# Shaping a minibinder for a Butyrivibrio IrrE-like protein

The target is the IrrE N-terminal-like domain-containing protein from Butyrivibrio.

Target sequence: MRKQEIVDFANGLRNTYHTNDPFELAKIWGIRIIERNHGFKGFKAQAVKFRGYAPYIAINSNYTEASKKILCAHELGHIFLHDETLNYFADIGGKINMQSEYEANLFVLALLEDQARLKVDMTEIPPYLLQNIVEQSIELKK

Starting binder: NAAEKRRLRARFREGMARMQELEAKRDDLGYEYEELRKSGDDSPETIAKKQAIMQEFERLVNQFIDVMMELYDLKYLLSQ

Backbone model:
Amino acid sequence: MRKQEIVDFANGLRNTYHTNDPFELAKIWGIRIIERNHGFKGFKAQAVKFRGYAPYIAINSNYTEASKKILCAHELGHIFLHDETLNYFADIGGKINMQSEYEANLFVLALLEDQARLKVDMTEIPPYLLQNIVEQSIELKK
Amino acid sequence: NAAEKRRLRARFREGMARMQELEAKRDDLGYEYEELRKSGDDSPETIAKKQAIMQEFERLVNQFIDVMMELYDLKYLLSQ
Repeated sequence: MRKQEIVDFANGLRNTYHTNDPFELAKIWGIRIIERNHGFKGFKAQAVKFRGYAPYIAINSNYTEASKKILCAHELGHIFLHDETLNYFADIGGKINMQSEYEANLFVLALLEDQARLKVDMTEIPPYLLQNIVEQSIELKK
Repeated sequence: NAAEKRRLRARFREGMARMQELEAKRDDLGYEYEELRKSGDDSPETIAKKQAIMQEFERLVNQFIDVMMELYDLKYLLSQ
């Protein structure tokens, strides 16, 4: 099933490259991280693809380091899972693909949490609860 | 207020047009870079041209990010 494939993929990345750090994984895959200090909270992070070039991830650096890790992992999930359907114009236009967001959030949890420590099957976490878990961890710098 | 929202929507349309313009410029540079890559020419002149194109890509990437960040801000403000 697609959910389990996402969890297995995240575990495979961690096991193959010996890291769960999304910034390190981005470097390994040639995905550039571009941070911008942006004082307004409208922008958090966005994976961007130019035709013929590796994607990059733009991140608002006015979030805490812990939050930037989560934001980076979320956008990395889109790059790994949704490359053919990645469409930042559609996101800016106000349409949110709920399934793609669920899958990116599942990737975040699978990558950053140790499955052996987690007492619940992550694929059974309801989408709204998964979204809340990820979003509650995002904080702006003071 | 309706007047402020009209101004924000106008800025949003301008930003969307700017992103399309930046995408077109990127496509033009990509074509040029690919022609140099396919040539197989390792001369210092060709290496310098490839480097200059990569510097222009960097400039376009930064401009694209600036516009994108403004568009997300405008979308947030319009949702209030």

Every structure and binding effect described here is a computer prediction, not a measurement.

## Contacts along the binder's helices

Q: On binder helix 2, Glu58 forms a salt bridge with target Arg32, and Met68 nestles against target Phe43, Gln46 and Val48. What does Glu58Ala + Met68Arg do?

A: It is predicted to impair binding severely, and the mutant cannot be placed reliably on the target. Burying a charge among mostly nonpolar neighbours and deleting a salt bridge could each be responsible.

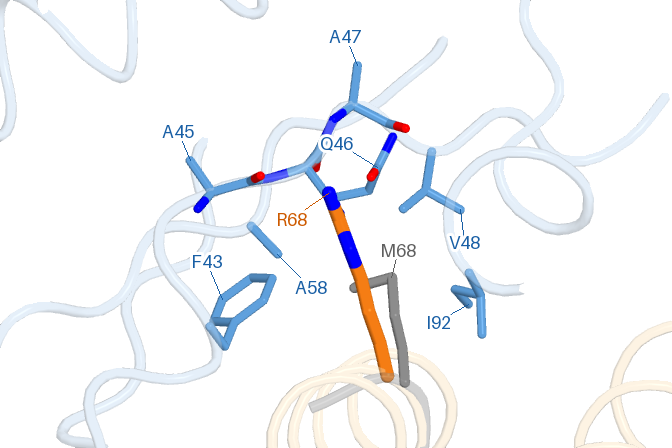
Met68Arg laid onto the starting pose near target Phe43, Gln46 and Val48, with the old side chain gray, the new one orange and target residues blue. Dashes in these pictures mark polar contacts in a single prediction; a bond that most other predictions lack is treated as absent in the text.

Q: Tyr33 on helix 1 grazes target Tyr53, while Met69 on helix 2 lies against target Arg36, His38 and Phe43. How does Tyr33Arg + Met69Ile fare?

A: It outperforms the start in silico and becomes the incumbent. Arg33 rests on target Tyr53 and hydrogen-bonds to the Gly52 backbone. Ile69 keeps methionine's partners, though binder Asp73 loses its packing against target His38. The added hydrogen bond or the stiffer isoleucine may help, but their effects cannot be separated.

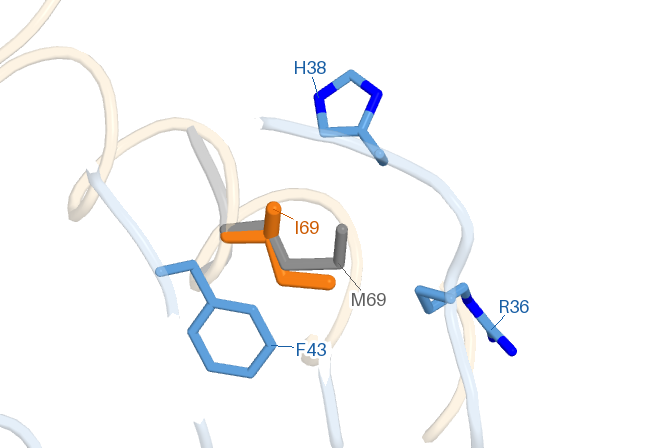
Met69Ile beside target Arg36, His38 and Phe43.

Q: Phe12 on helix 1 leans on target Ile92. What follows from Phe12Arg?

A: Predicted binding is about the same, and the incumbent stays. Arg12 finds no lasting partner, and binder Lys75 loses its hydrogen bond to the target's Ile92 backbone. The ring seems dispensable.

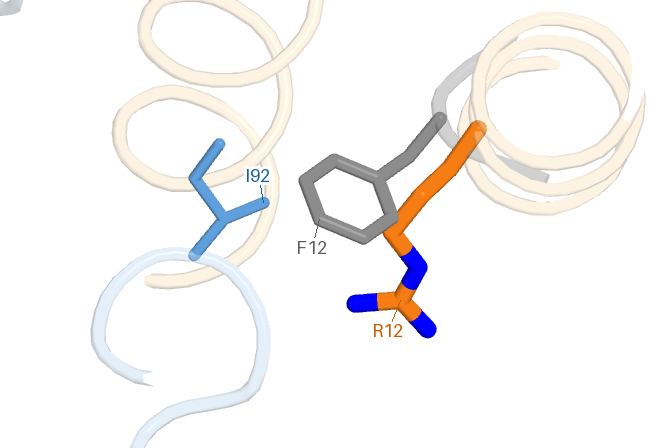
Phe12Arg near target Ile92.

Q: Ile53 on helix 2 only brushes target Tyr53. Does Ile53Leu matter?

A: The mutant ties in silico and is set aside. Leucine is equally peripheral, which probably explains the tie. Elsewhere, binder Asp73 regains packing against target His38, while binder Gln20 leaves target Phe89.

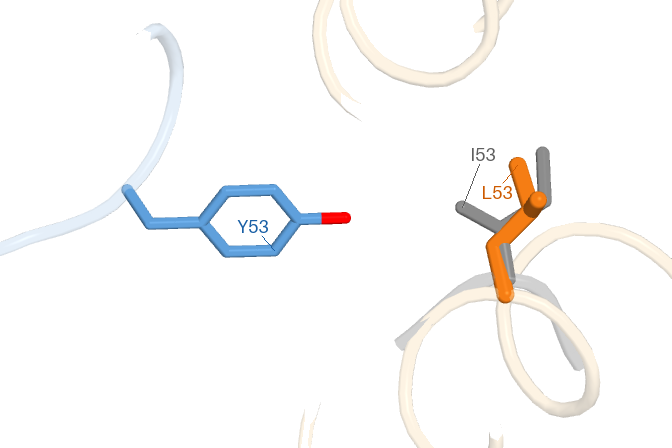
Ile53Leu near target Tyr53.

## Around the target helix bearing Phe89 and Ile92

Q: Lys75 on helix 2 touches target Ile92 and hydrogen-bonds to the backbone there and at Asp91. What about Lys75Arg?

A: Expected affinity hardly moves, so lysine stays. Arginine makes the same contacts, as suits another long, positive hydrogen-bond donor.

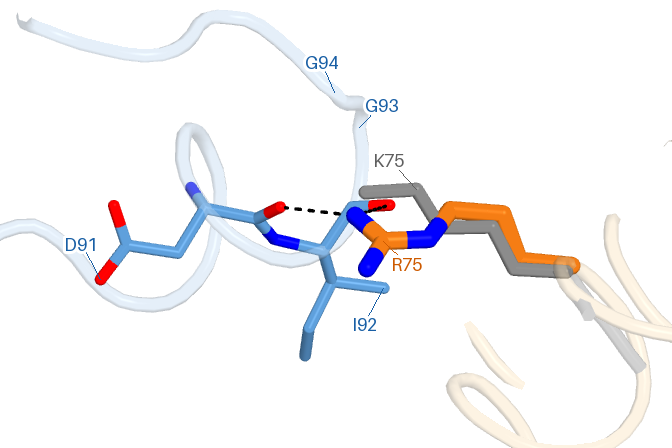
Lys75Arg beside target Asp91 and Ile92.

Q: Met19 on helix 1 contacts target Tyr88, Phe89 and Ile92. How does Met19Trp compare?

A: It matches the incumbent in silico and is not kept. Trp19 retains only Phe89, which binder Met68 and Leu71 now also reach. Binder Gln20, Glu23 and Phe64 lose contacts, so gains and losses may cancel.

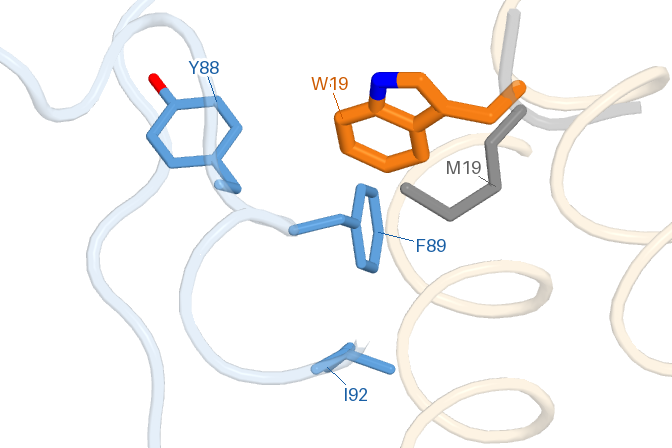
Met19Trp with target Tyr88, Phe89 and Ile92.

## The target's strands and their flanks

Q: Ile65 on helix 2 sits against Ile34, Arg36 and Ala58 on the target's strands. What happens with Ile65Glu?

A: The swap is expected to reduce affinity and is dropped. Glu65 touches target Ile34 and Tyr56 and forms a salt bridge with Arg36. That pairing probably fails to repay the cost of stripping water from a charge at a largely nonpolar site.

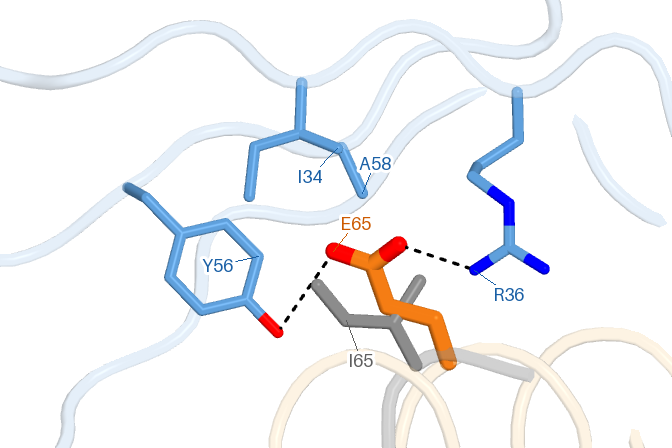
Ile65Glu among target Ile34, Arg36, Tyr56 and Ala58.

Q: Neighbouring binder residue Phe64 meets target Val48, Phe50 and Tyr88. What does the added hydroxyl of Phe64Tyr do?

A: Modelled binding is essentially unchanged, and the incumbent stands. Tyr64 loses Tyr88 but holds Val48 and Phe50, suggesting that either ring serves this patch.

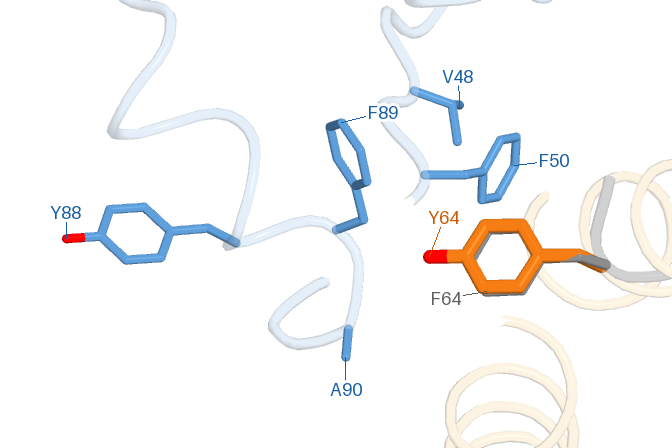
Phe64Tyr with target Val48, Phe50 and Tyr88.

Q: Near the end of helix 2, Tyr76 covers target loop residues Lys41 and Gly42. How does Tyr76Trp perform?

A: It draws level in silico and is not adopted. Trp76 keeps Gly42 and trades Lys41 for target Phe40, apparently an even exchange.

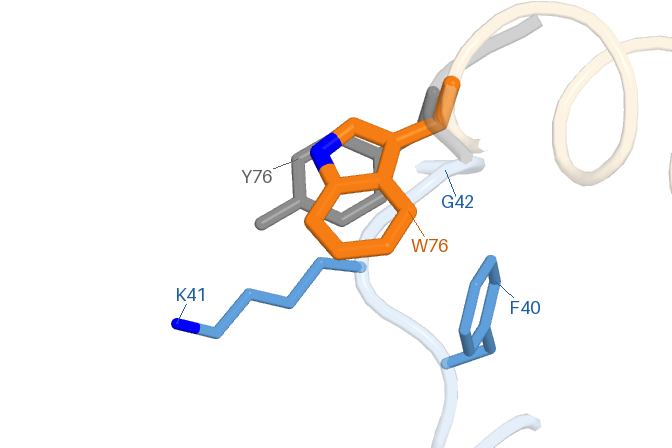
Tyr76Trp beside target Phe40, Lys41 and Gly42.

Q: Gln20 on helix 1 touches target Phe89, and binder Lys75 hydrogen-bonds to the target backbone at Asp91 and Ile92. What comes of Gln20Asn + Lys75Ile?

A: Predicted affinity stays about level, leaving the incumbent in place. Neither new residue holds a steady contact, and binder Leu71 and Tyr72 release target Ile92. The contacts do not explain why so much loss is tolerated.

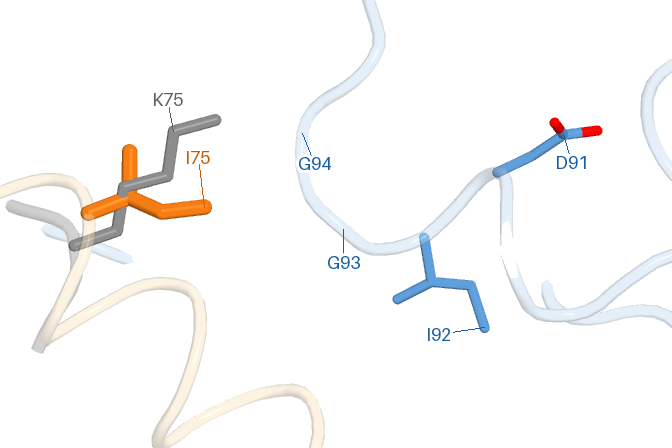
Lys75Ile near target Asp91 and Ile92.

## The target loop from Arg51 to Tyr53

Q: Gly30 on helix 1 scarcely reaches target Arg51 and Tyr53. What does Gly30Met change?

A: The mutant performs like the incumbent in silico and is passed over. Met30 settles against Tyr53, while binder Lys75 loses packing against target Ile92. A flexible chain may gain little at this edge.

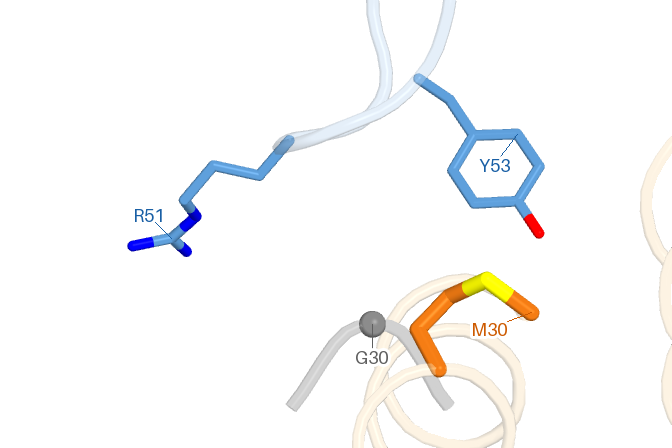
Gly30Met with target Arg51 and Tyr53.

Q: Next door on the binder, Leu29 skims target Tyr53. Is Leu29Phe any different?

A: No clear change in binding is predicted, so leucine remains. The ring also just skims Tyr53, probably sitting too far out to contribute.

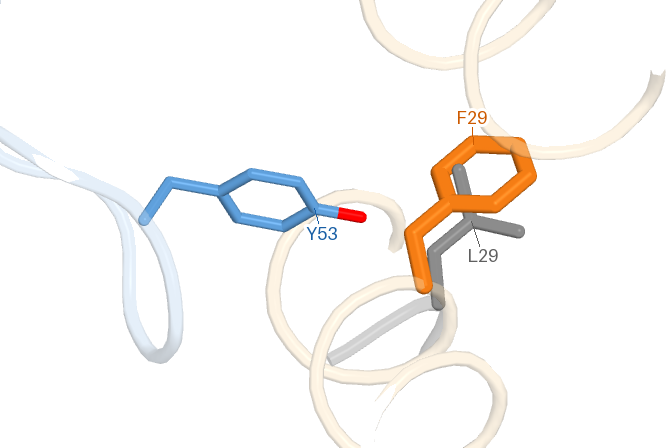
Leu29Phe near target Tyr53.

Q: Binder Gly30 still makes only glancing contact with target Arg51 and Tyr53. What does Gly30Tyr change?

A: This swap is expected to enhance affinity and joins the incumbent. Tyr30 lies against target Arg51 and Gly52, binder Tyr31 gains a hydrogen bond to Arg51, and binder Asp73 again presses against target His38. Since methionine brings no gain here, the likely benefit is a flat ring covering this part of the loop, rather than bulk alone.

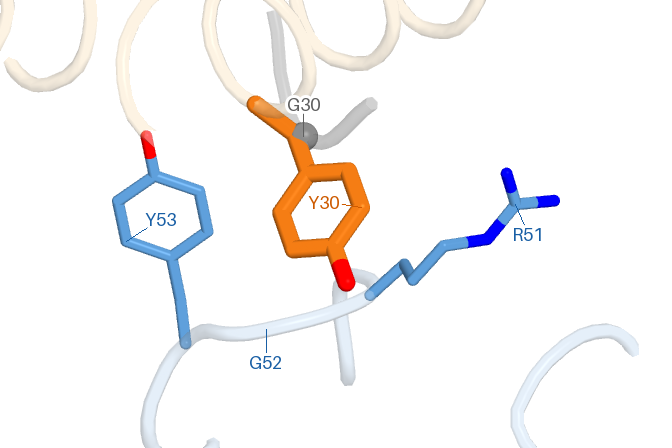
Gly30Tyr with target Arg51, Gly52 and Tyr53.

## The contact face of binder helix 2

Q: Binder Asp73 hydrogen-bonds to target His38 and touches both it and Phe40. What is the effect of Asp73Asn?

A: It is predicted to improve binding and is carried forward. Asn73 hydrogen-bonds to the target backbone at His38 and Phe40 and rests against Gly39 and Phe40. Binder Asp66 now touches and hydrogen-bonds to target His38. Unlike aspartate, an amide both donates and accepts hydrogen bonds, which plausibly suits exposed loop backbone.

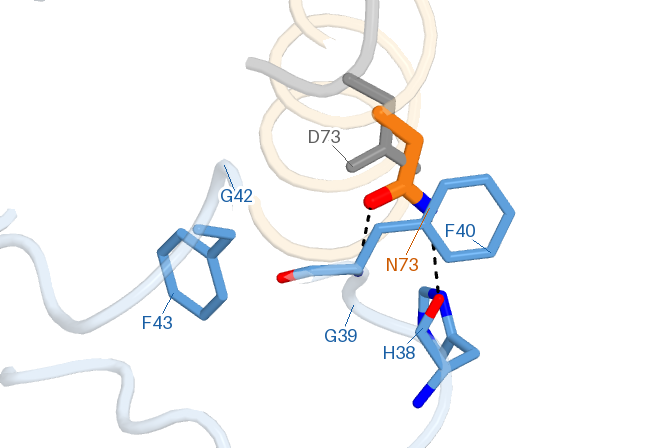
Asp73Asn beside target His38, Gly39 and Phe40.

Q: Binder Lys75 now hydrogen-bonds to the target's Asp91 backbone and touches Ile92. How does Lys75Glu fare?

A: It underperforms in silico and is discarded. Glu75 contacts both residues and hydrogen-bonds to the Ile92 backbone, but brings its negative charge close to Asp91. Because arginine and isoleucine are tolerated here, repulsion is a likelier cause than the loss of lysine.

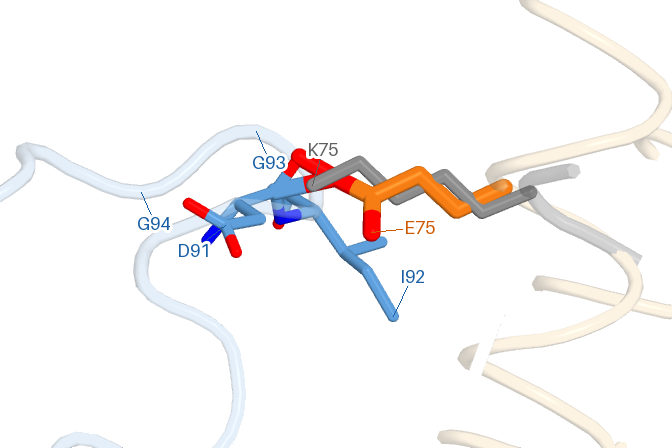
Lys75Glu beside target Asp91 and Ile92.

Q: In this incumbent, Ile65 rests on target Ile34 and Ala58. What happens with Ile65Lys?

A: It is expected to reduce affinity sharply, so isoleucine stays. No trustworthy bound arrangement emerges. As with glutamate, burying a charge is probably costly, and lysine may also be repelled by target Arg36.

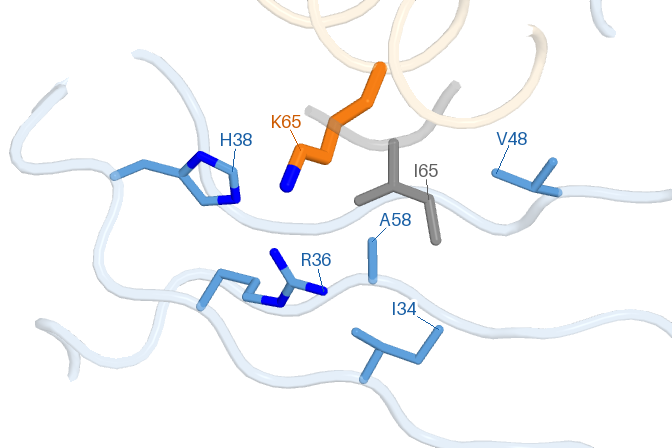
Ile65Lys with target Ile34, Arg36 and Ala58.

Q: Binder Val61 contacts target Tyr56, and binder Phe64 contacts target Val48 and Phe50. What does Val61Ile + Phe64Tyr do?

A: The mutant outperforms the incumbent in silico, and both swaps are kept. Ile61 reaches Val48 and Phe50 as well as Tyr56, while Tyr64 keeps phenylalanine's partners. Phe64Tyr alone is neutral in an earlier background, so fuller nonpolar packing by Ile61 is the likelier cause, though the swaps may cooperate.

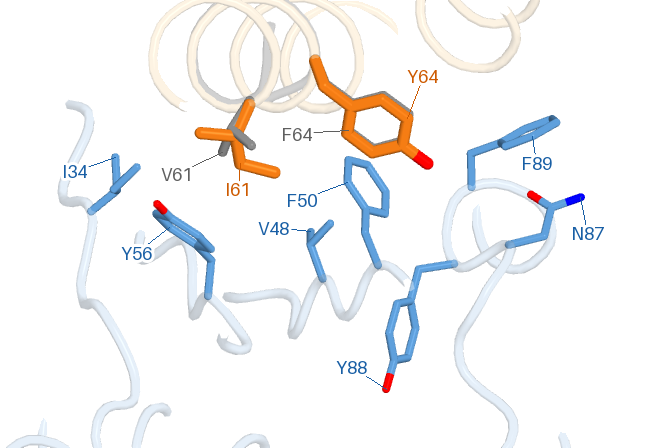
Val61Ile + Phe64Tyr with target Val48, Phe50 and Tyr56.

## The binder's outlying surface

Q: Neither Lys38 on helix 1 nor Glu70 on helix 2 stays in touch with the target. What results from Lys38Ala + Glu70Met?

A: Computed binding is much the same, and neither swap is kept. Both positions remain out of contact, which probably explains the result, although binder Lys75 loses a hydrogen bond to the target's Ile92 backbone.

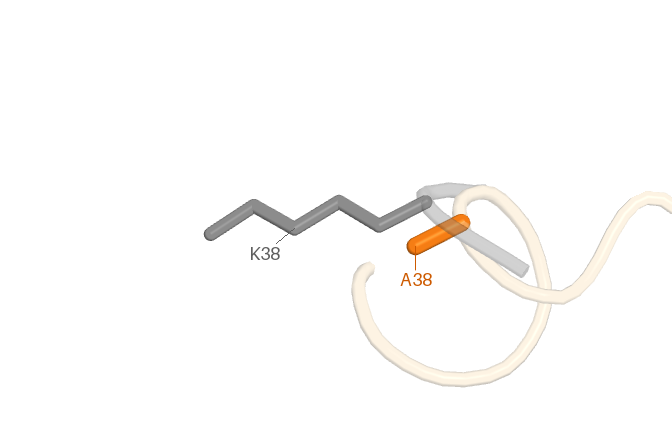
Lys38Ala, with no target residue close enough to draw.

## The whole interface

The best design carries Gly30Tyr + Tyr33Arg + Val61Ile + Phe64Tyr + Met69Ile + Asp73Asn. It far outperforms the start in silico, with a confidently modelled interface.

Final binder: NAAEKRRLRARFREGMARMQELEAKRDDLYYEREELRKSGDDSPETIAKKQAIMQEFERLINQYIDVMIELYNLKYLLSQ

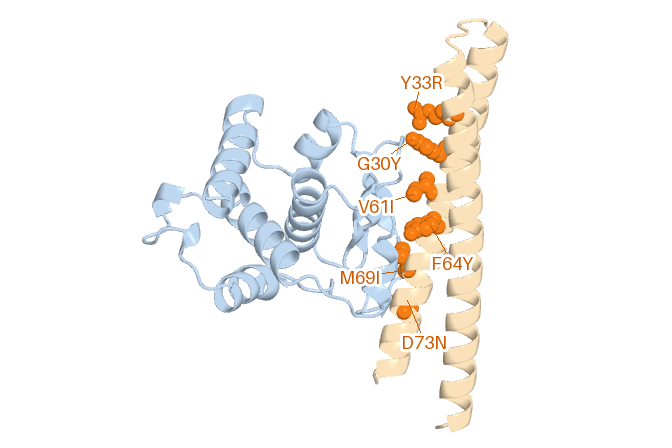
The final complex, with the target pale blue, the binder pale orange and side chains that differ from the start as orange spheres.

The predictions favor a nonpolar core on binder helix 2 against the target's strands: isoleucine at 61 and 65, an aromatic ring at 64, and Met68 and Ile69 beside target Phe43. Around it, the best design retains salt bridges from Glu58 and Asp66 to target Arg32 and Arg36, respectively.

At the target's loops, they favor an amide at binder position 73 for backbone hydrogen bonds and a tyrosine at 30 against target Arg51 and Gly52. Binder Arg33 also engages that loop, though its predicted benefit is seen only together with Ile69.

Binder positions 12, 19, 29, 53 and 76 tolerate the swaps tried. The predictions argue against either charge at 65, a negative charge at 75 beside target Asp91, and an arginine at 68 combined with loss of the Glu58 salt bridge.